# Antibody Fv variants against the KHA domain of AKT5

Target, the KHA domain of the probable potassium channel AKT5 from Arabidopsis thaliana: VGGVYPARVTISGEASSSGKVVKLPDSLEELIEIGEKKLGFVATKILSREGAEIDDIRIIRDGDFLLLLKVS

Starting antibody Fv: VH: EVQLVESGGGLVQPGGSLRLSCAASGFTISEIYMNWVRQAPGKGLEWVGEIRTKSKSYTTHYAESVKGRFTISRDDSKNSLYLQMNSLKTEDTAVYYCARRQLFQTSSGLYSFALYPWGQGTTVTVSS VL: DIVMTQTPLSLSVTPGQPASISCKSSQSLVPSGGYTYFNWVLQKPGQSPQRLIHEAKFRSSGVPDRFSGSGSGTDFTLKISRVEAEDVGVYYCMQNLELPTFGQGTKLEIK

Backbone model:
Amino acid sequence: VGGVYPARVTISGEASSSGKVVKLPDSLEELIEIGEKKLGFVATKILSREGAEIDDIRIIRDGDFLLLLKVS
Amino acid sequence: EVQLVESGGGLVQPGGSLRLSCAASGFTISEIYMNWVRQAPGKGLEWVGEIRTKSKSYTTHYAESVKGRFTISRDDSKNSLYLQMNSLKTEDTAVYYCARRQLFQTSSGLYSFALYPWGQGTTVTVSS
Amino acid sequence: DIVMTQTPLSLSVTPGQPASISCKSSQSLVPSGGYTYFNWVLQKPGQSPQRLIHEAKFRSSGVPDRFSGSGSGTDFTLKISRVEAEDVGVYYCMQNLELPTFGQGTKLEIK
Repeated sequence: VGGVYPARVTISGEASSSGKVVKLPDSLEELIEIGEKKLGFVATKILSREGAEIDDIRIIRDGDFLLLLKVS
Repeated sequence: EVQLVESGGGLVQPGGSLRLSCAASGFTISEIYMNWVRQAPGKGLEWVGEIRTKSKSYTTHYAESVKGRFTISRDDSKNSLYLQMNSLKTEDTAVYYCARRQLFQTSSGLYSFALYPWGQGTTVTVSS
Repeated sequence: DIVMTQTPLSLSVTPGQPASISCKSSQSLVPSGGYTYFNWVLQKPGQSPQRLIHEAKFRSSGVPDRFSGSGSGTDFTLKISRVEAEDVGVYYCMQNLELPTFGQGTKLEIK
């Protein structure tokens, strides 16, 4: 995690979208809440750009692209 | 902004019935476990019950104090949660809140978030 | 059901002084996987409950940094470093490992 500047990530509900840049929070619960505010839905799964599952906040790094998905 | 609003509370005689509603806005409830929690006057919070999602066959669970008398249902198309209360007793007098419990599925298990948001509550008074 | 036991049940604090509330669960709230299924909830006078601390230690949105949570397994603590008038209310611990259950509540007052 950065020194002077906190980590920032891009979140999106669509793989083809440029997404929205947000400050990386301390927990997955907070990240999902940020996604709800910015994207308009409650995500139940997070994927990397490459489609790998992300289920631990501690593996997310500055600059990551996070695909937030609603499983039907 | 995510919001839950309860309605349907009122005064009812012992042995009576009452149906509470909880309307969600700012999010859809279809993939979310929904809960009822109550608070008797001057007392602490008491969990009443939970209804799960369609993928969990809408299973319900209840606190022992209400089992057999209360029924939780949901209508995902109306984004609404319901509590049917039958055979009411004076000890059921309380403010009734709805709250969501969001879940996050991982390969290693099911992660359960804190109850949020909470509604403003609707008051049920069971009295002769 | 998992039983949550809070101490103290009542706390009267001079403004600016610290406060500490303990909660014990009847079984571990950190099974496998590393997640802690423990939360603190605050109910201010005349208001509905609001989340305060999640996963034992993370402040929920809008919660001042004078609030901190800690604990492991079955023993959890909420601390307020400098109590302010707006902190009055009843603090509940709760678990969400299984069907949710709450502690009895700790009423915080200013003296």

Residues were numbered sequentially along each chain. All structures were computed models, and all binding outcomes were predictions drawn from them, not measurements.

The site comprised an acidic target helix bearing E29, E30, E33 and E36, the strand from T44 to I46, and nearby loops. In the starting complex, heavy-chain F104 of CDR-H3 lay against target I32, the strand and D55. Heavy-chain R100 and light-chain R51 formed salt bridges with target E36 and E33, respectively.

## Heavy-chain Q102->L and F113->R

With heavy-chain Q102->L and F113->R, predicted binding deteriorated relative to the starting sequence, which remained the parent. In CDR-H3, Q102 had contacted target V42 and hydrogen-bonded to the A43 backbone, while F113 had rested against target E29 and I32. The candidate could not be placed reliably. Losing either the amide or the aromatic ring may have been responsible.

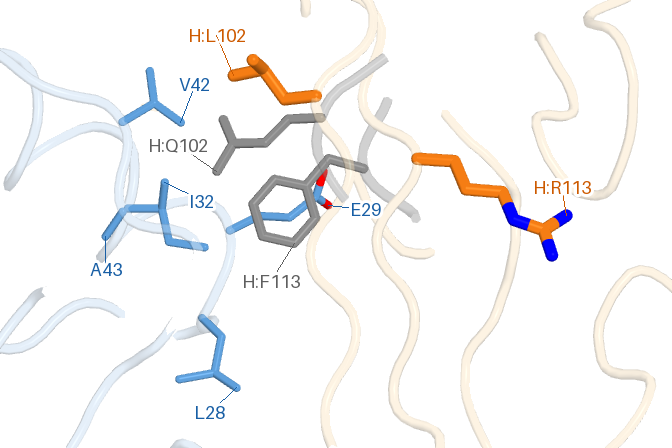
Heavy-chain Q102->L and F113->R, with old side chains in gray, new ones in orange, and target L28, E29, I32, V42 and A43 in blue. Each close-up shows one of several predicted models, with close polar atoms joined by dashes; the text follows the consensus of the predictions, so the two can differ.

## Heavy-chain G26->R

Under heavy-chain G26->R, predicted affinity moved upward. This CDR-H1 position only grazed target E36 before and after, so direct contacts did not explain the gain. Longer-range attraction between arginine and the acidic helix was one possibility. The candidate became the parent sequence.

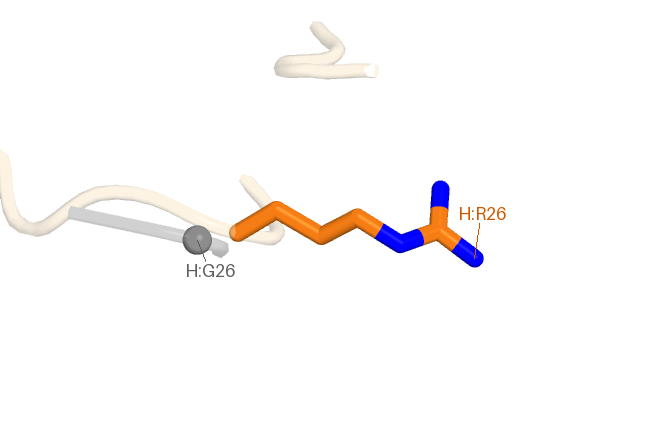
Heavy-chain G26->R, with no target residue near enough to draw.

## Heavy-chain R26->G and light-chain F58->Y

Once heavy-chain R26->G and light-chain F58->Y were introduced, the Fv became a weaker predicted binder. Position 26 remained marginal to target E36, and the CDR-L2 tyrosine lay against target D26 and S27 as phenylalanine had. Heavy-chain S107 lost a hydrogen bond to target E53, although contacts appeared elsewhere. Undoing the favorable arginine was the likely cost, and neither replacement was kept.

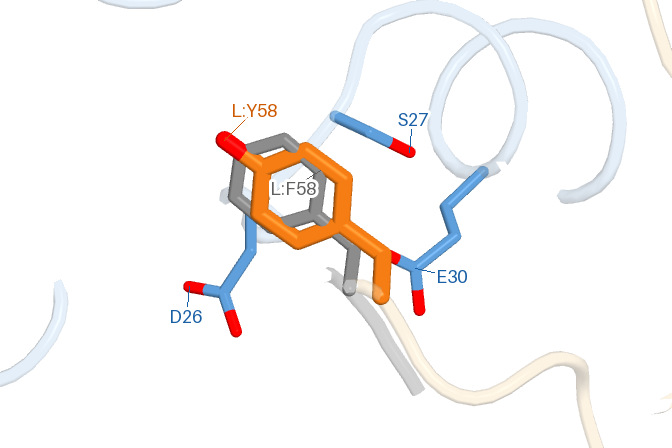
Light-chain F58->Y beside target D26, S27 and E30.

## Heavy-chain S108->Q

Versus the parent sequence, heavy-chain S108->Q was predicted to bind far worse and was discarded. The CDR-H3 serine had made only glancing contact with target D55, and the candidate had no dependable binding orientation. So large an effect suggested that the loop needed a small residue here to hold its shape.

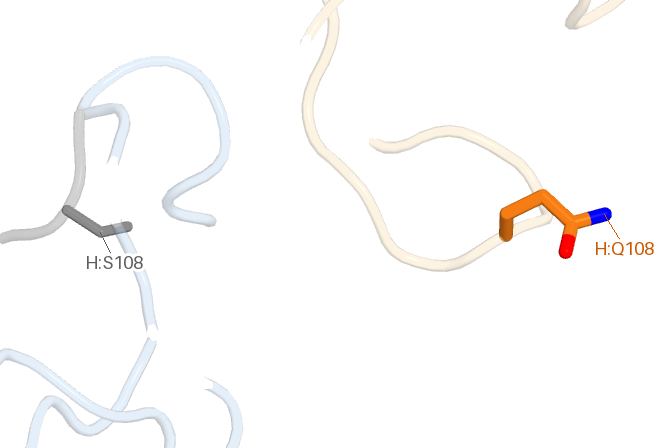
Heavy-chain S108->Q, with the old binder superimposed on the new pose and no target residue close enough to show.

## Heavy-chain E31->D

Carrying heavy-chain E31->D, the Fv was expected to bind about as well as the parent sequence, which was retained. The shorter CDR-H1 side chain kept its charge and traded a faint contact with target S72 for equally faint ones with K70 and V71. Heavy-chain S107 shifted its hydrogen bonding from target E53 to D55. These and other small rearrangements apparently balanced out.

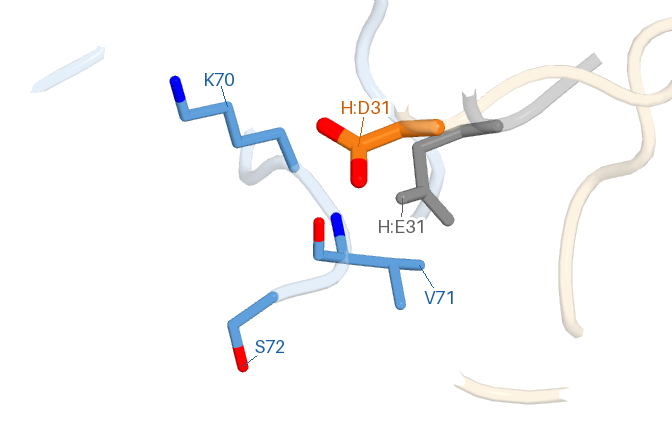
Heavy-chain E31->D near target K70, V71 and S72.

## Heavy-chain Y111->E and F113->K

With heavy-chain Y111->E and F113->K, predicted binding deteriorated sharply, and the pair was dropped. In CDR-H3, Y111 had contacted target L28 and hydrogen-bonded to the D55 backbone, while F113 had covered target E29 and I32. No reliable complex emerged. Removing both rings probably sacrificed nonpolar packing, and glutamate may also have been repelled by target D55.

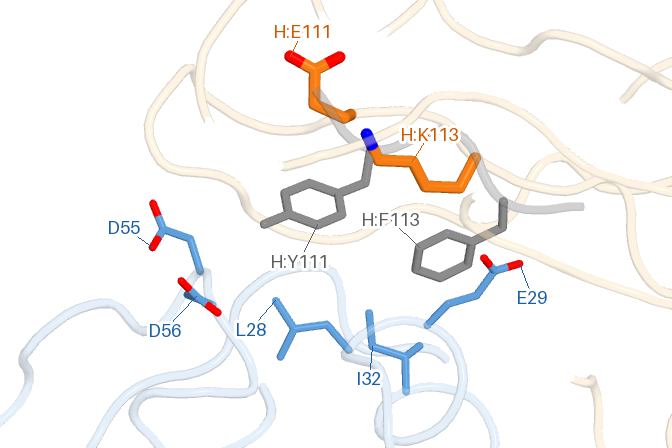
Heavy-chain Y111->E and F113->K with target L28, E29, I32, D55 and D56.

## Heavy-chain S108->K and light-chain H54->Y

Under heavy-chain S108->K and light-chain H54->Y, computed affinity fell steeply, so the parent sequence stood. Serine had skimmed target D55, whereas lysine found no stable partner despite its complementary charge. Framework H54 had hydrogen-bonded to target S27 and leaned on E29 and E30; tyrosine behaved similarly but exchanged the E30 packing for a hydrogen bond. Heavy-chain F113 lost target I32, and heavy-chain S107 lost E53. This suggested a displaced CDR-H3, to which either replacement could have contributed.

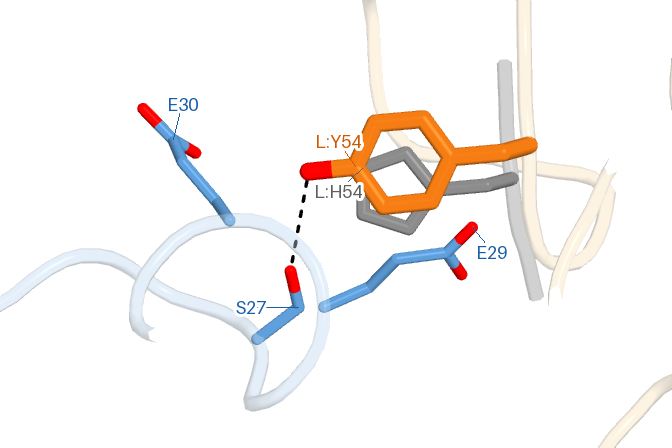
Light-chain H54->Y with target S27, E29 and E30.

## Light-chain F58->Y

Once light-chain F58->Y was introduced alone, the Fv became neither tighter nor weaker in predicted binding, and the parent sequence was retained. Both rings rested against target D26 and S27, so the added hydroxyl appeared to be tolerated. This pointed to heavy-chain R26->G as the cause of the earlier loss when the two were paired.

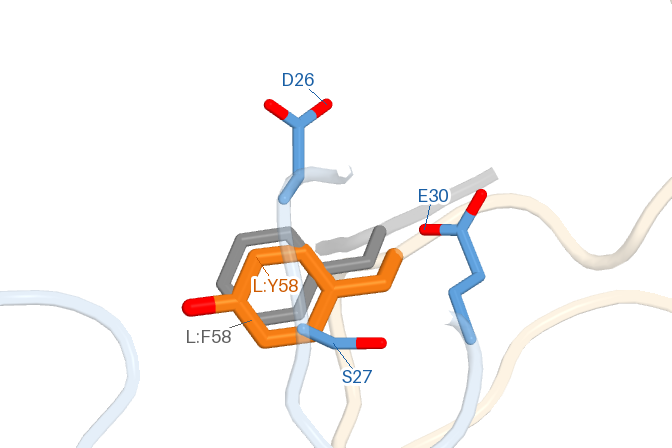
Light-chain F58->Y alongside target D26, S27 and E30.

## Heavy-chain F113->T and light-chain H54->Y

Versus the parent sequence, heavy-chain F113->T with light-chain H54->Y was predicted to bind far worse and was set aside. Both original residues had contacted target E29, and their replacements could not be positioned with confidence. Threonine was probably too small to cover target I32 as phenylalanine had, although its effect was not isolated.

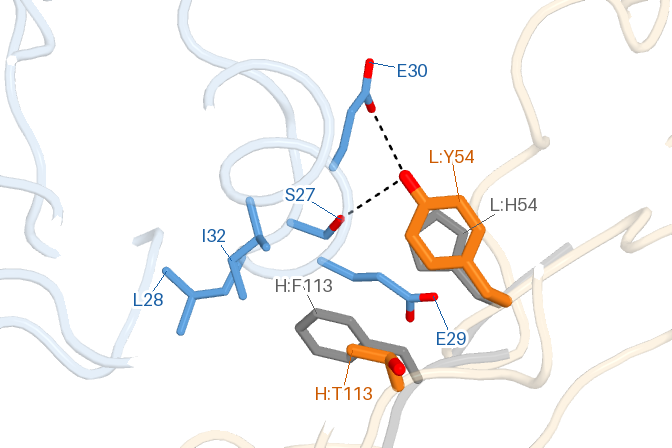
Heavy-chain F113->T and light-chain H54->Y with target S27, L28, E29, E30 and I32.

## Heavy-chain E31->D and Y111->R

Carrying heavy-chain E31->D and Y111->R, the Fv was expected to be a stronger binder. Where E31 had brushed target S72, D31 formed a salt bridge with K70. R111 kept the hydrogen bond to the target D55 backbone but gave up L28, which heavy-chain F104 now reached. Light-chain Y35 gained a hydrogen bond to target E29.

Because E31->D alone had been neutral, the gain seemed to require arginine, by itself or together with aspartate. Its positive charge plausibly suited the acidic loop around target D55. Both replacements entered the parent sequence.

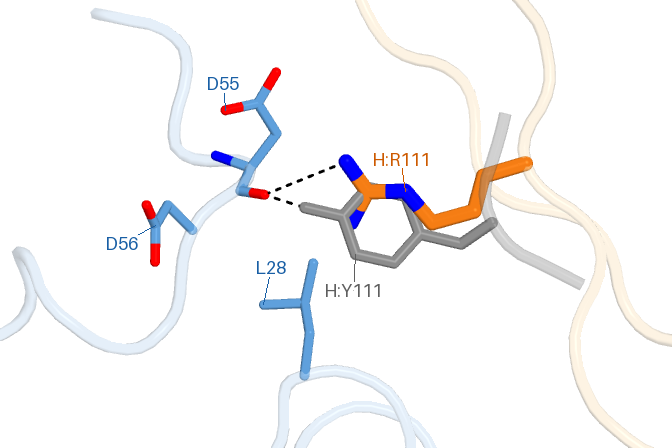
Heavy-chain Y111->R near target L28, D55 and D56.

## Light-chain T36->S and H54->Y

With light-chain T36->S and H54->Y, predicted binding deteriorated, and neither was kept. Position 36 of CDR-L1 had no persistent target contact with either side chain. Y54 preserved the interactions with target S27 and E29 but lost E30, and heavy-chain R111 lost its hydrogen bond to the target D55 backbone. These losses may have outweighed new hydrogen bonds elsewhere.

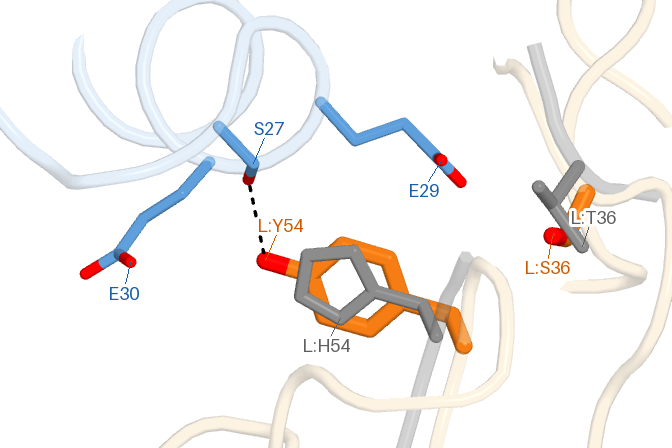
Light-chain T36->S and H54->Y with target S27, E29 and E30.

## Heavy-chain Q102->P and light-chain F58->Y

Under heavy-chain Q102->P and light-chain F58->Y, predicted affinity moved slightly upward, and both were carried forward. Proline touched target V42 less than glutamine had, while Y58 kept the contacts with target D26 and S27, so the contacts offered no explanation. Since F58->Y had been neutral in an earlier background, stiffening of CDR-H3 by proline was a possible cause.

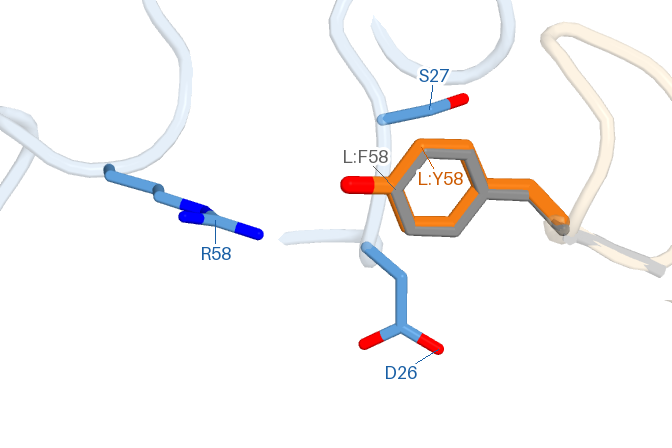
Light-chain F58->Y with target D26, S27 and R58.

## Heavy-chain L103->T and light-chain P31->D

Once heavy-chain L103->T and light-chain P31->D were introduced, the Fv became a tighter predicted binder and served as the new parent sequence. Position 103 of CDR-H3 stayed at the fringe of target A43 and T44, and position 31 of CDR-L1 made no lasting contact before or after. Heavy-chain S55 gained contact with target S72. The benefit was presumably indirect and could not be assigned to either replacement.

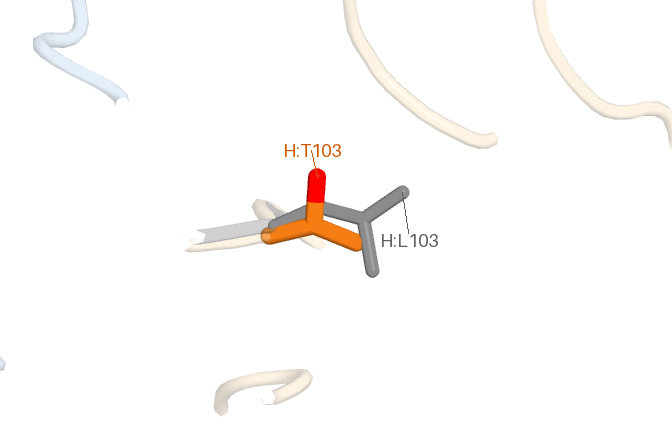
Heavy-chain L103->T, with no target residue within drawing range.

## Heavy-chain F27->H and R111->K

Versus the parent sequence, heavy-chain F27->H with R111->K was predicted to bind worse and was not adopted. In CDR-H1, F27 had scarcely reached target E36, whereas histidine hydrogen-bonded to it and also contacted G40. Lysine, however, lost the slight contacts that R111 had made with target L28 and D55. Heavy-chain D31 also lost its packing against target K70 and its hydrogen bond to S72. The new interactions along the helix apparently did not compensate.

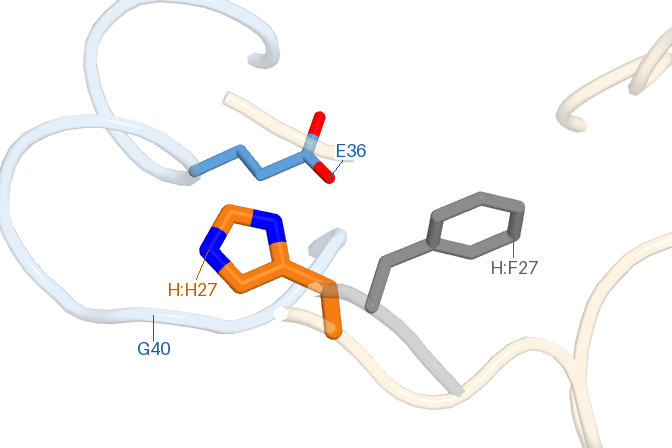
Heavy-chain F27->H beside target E36 and G40.

## Light-chain H54->Y

Carrying light-chain H54->Y alone, the Fv was expected to be a weaker binder than the parent sequence, which was retained. Tyrosine kept the hydrogen bond to target S27 and the contact with E29, but its other packing shifted from E30 to S27. Heavy-chain F113 lost target I32. The larger ring may have unsettled the fit along the helix, consistent with the losses in every paired candidate that contained it.

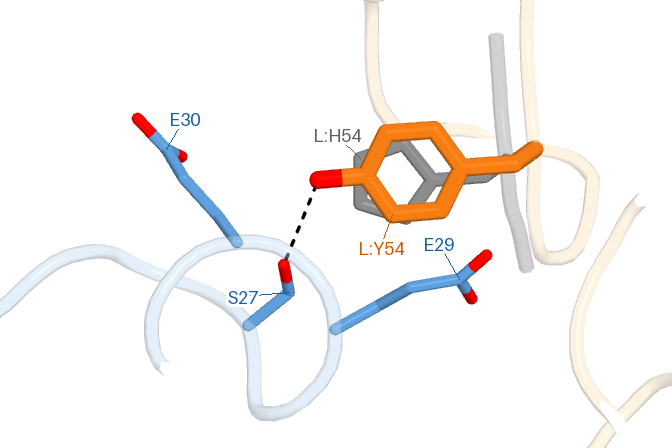
Light-chain H54->Y next to target S27, E29 and E30.

## The final design and what the predictions favored

The best design carried heavy-chain G26->R, E31->D, Q102->P, L103->T and Y111->R, with light-chain P31->D and F58->Y. It was predicted to bind far better than the start, and its interface was modeled with confidence.

Final sequence: VH: EVQLVESGGGLVQPGGSLRLSCAASRFTISDIYMNWVRQAPGKGLEWVGEIRTKSKSYTTHYAESVKGRFTISRDDSKNSLYLQMNSLKTEDTAVYYCARRPTFQTSSGLRSFALYPWGQGTTVTVSS VL: DIVMTQTPLSLSVTPGQPASISCKSSQSLVDSGGYTYFNWVLQKPGQSPQRLIHEAKYRSSGVPDRFSGSGSGTDFTLKISRVEAEDVGVYYCMQNLELPTFGQGTKLEIK

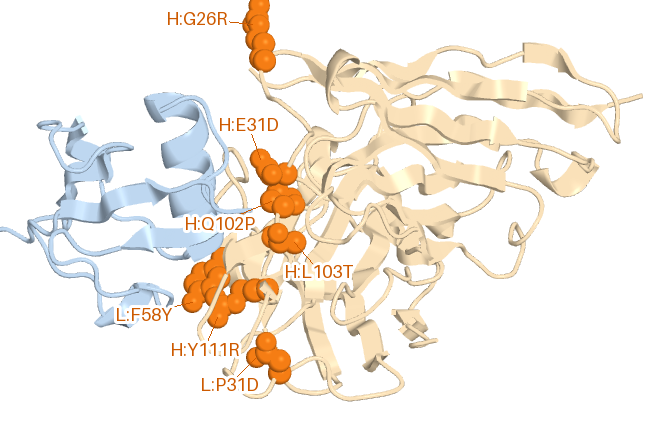
The final complex, with the target in pale blue, the binder in pale orange, and side chains that differ from the start as orange spheres.

The predictions favored an aromatic core, with heavy-chain F104 between the target helix and strand and heavy-chain F113 over target E29 and I32. Around it, heavy-chain R100 and light-chain R51 paired with helix glutamates, heavy-chain Q105 to S107 engaged the strand and target D55, and heavy-chain D31 paired with target K70. Among these binder positions only 31 and 113 were varied, so the others were supported by modeled contacts alone.

Histidine was preferred to tyrosine at light-chain 54, while light-chain 58 accepted phenylalanine or tyrosine. At the margins, the predictions favored arginine at heavy-chain 26 and, alongside D31, at heavy-chain 111, as well as a small serine at heavy-chain 108. They argued against enlarging that serine or removing the heavy-chain F113 ring, although the latter was tested only in pairs. Positive charge thus appeared useful at selected edges of this acidic site, but not as a substitute for core packing or loop fit.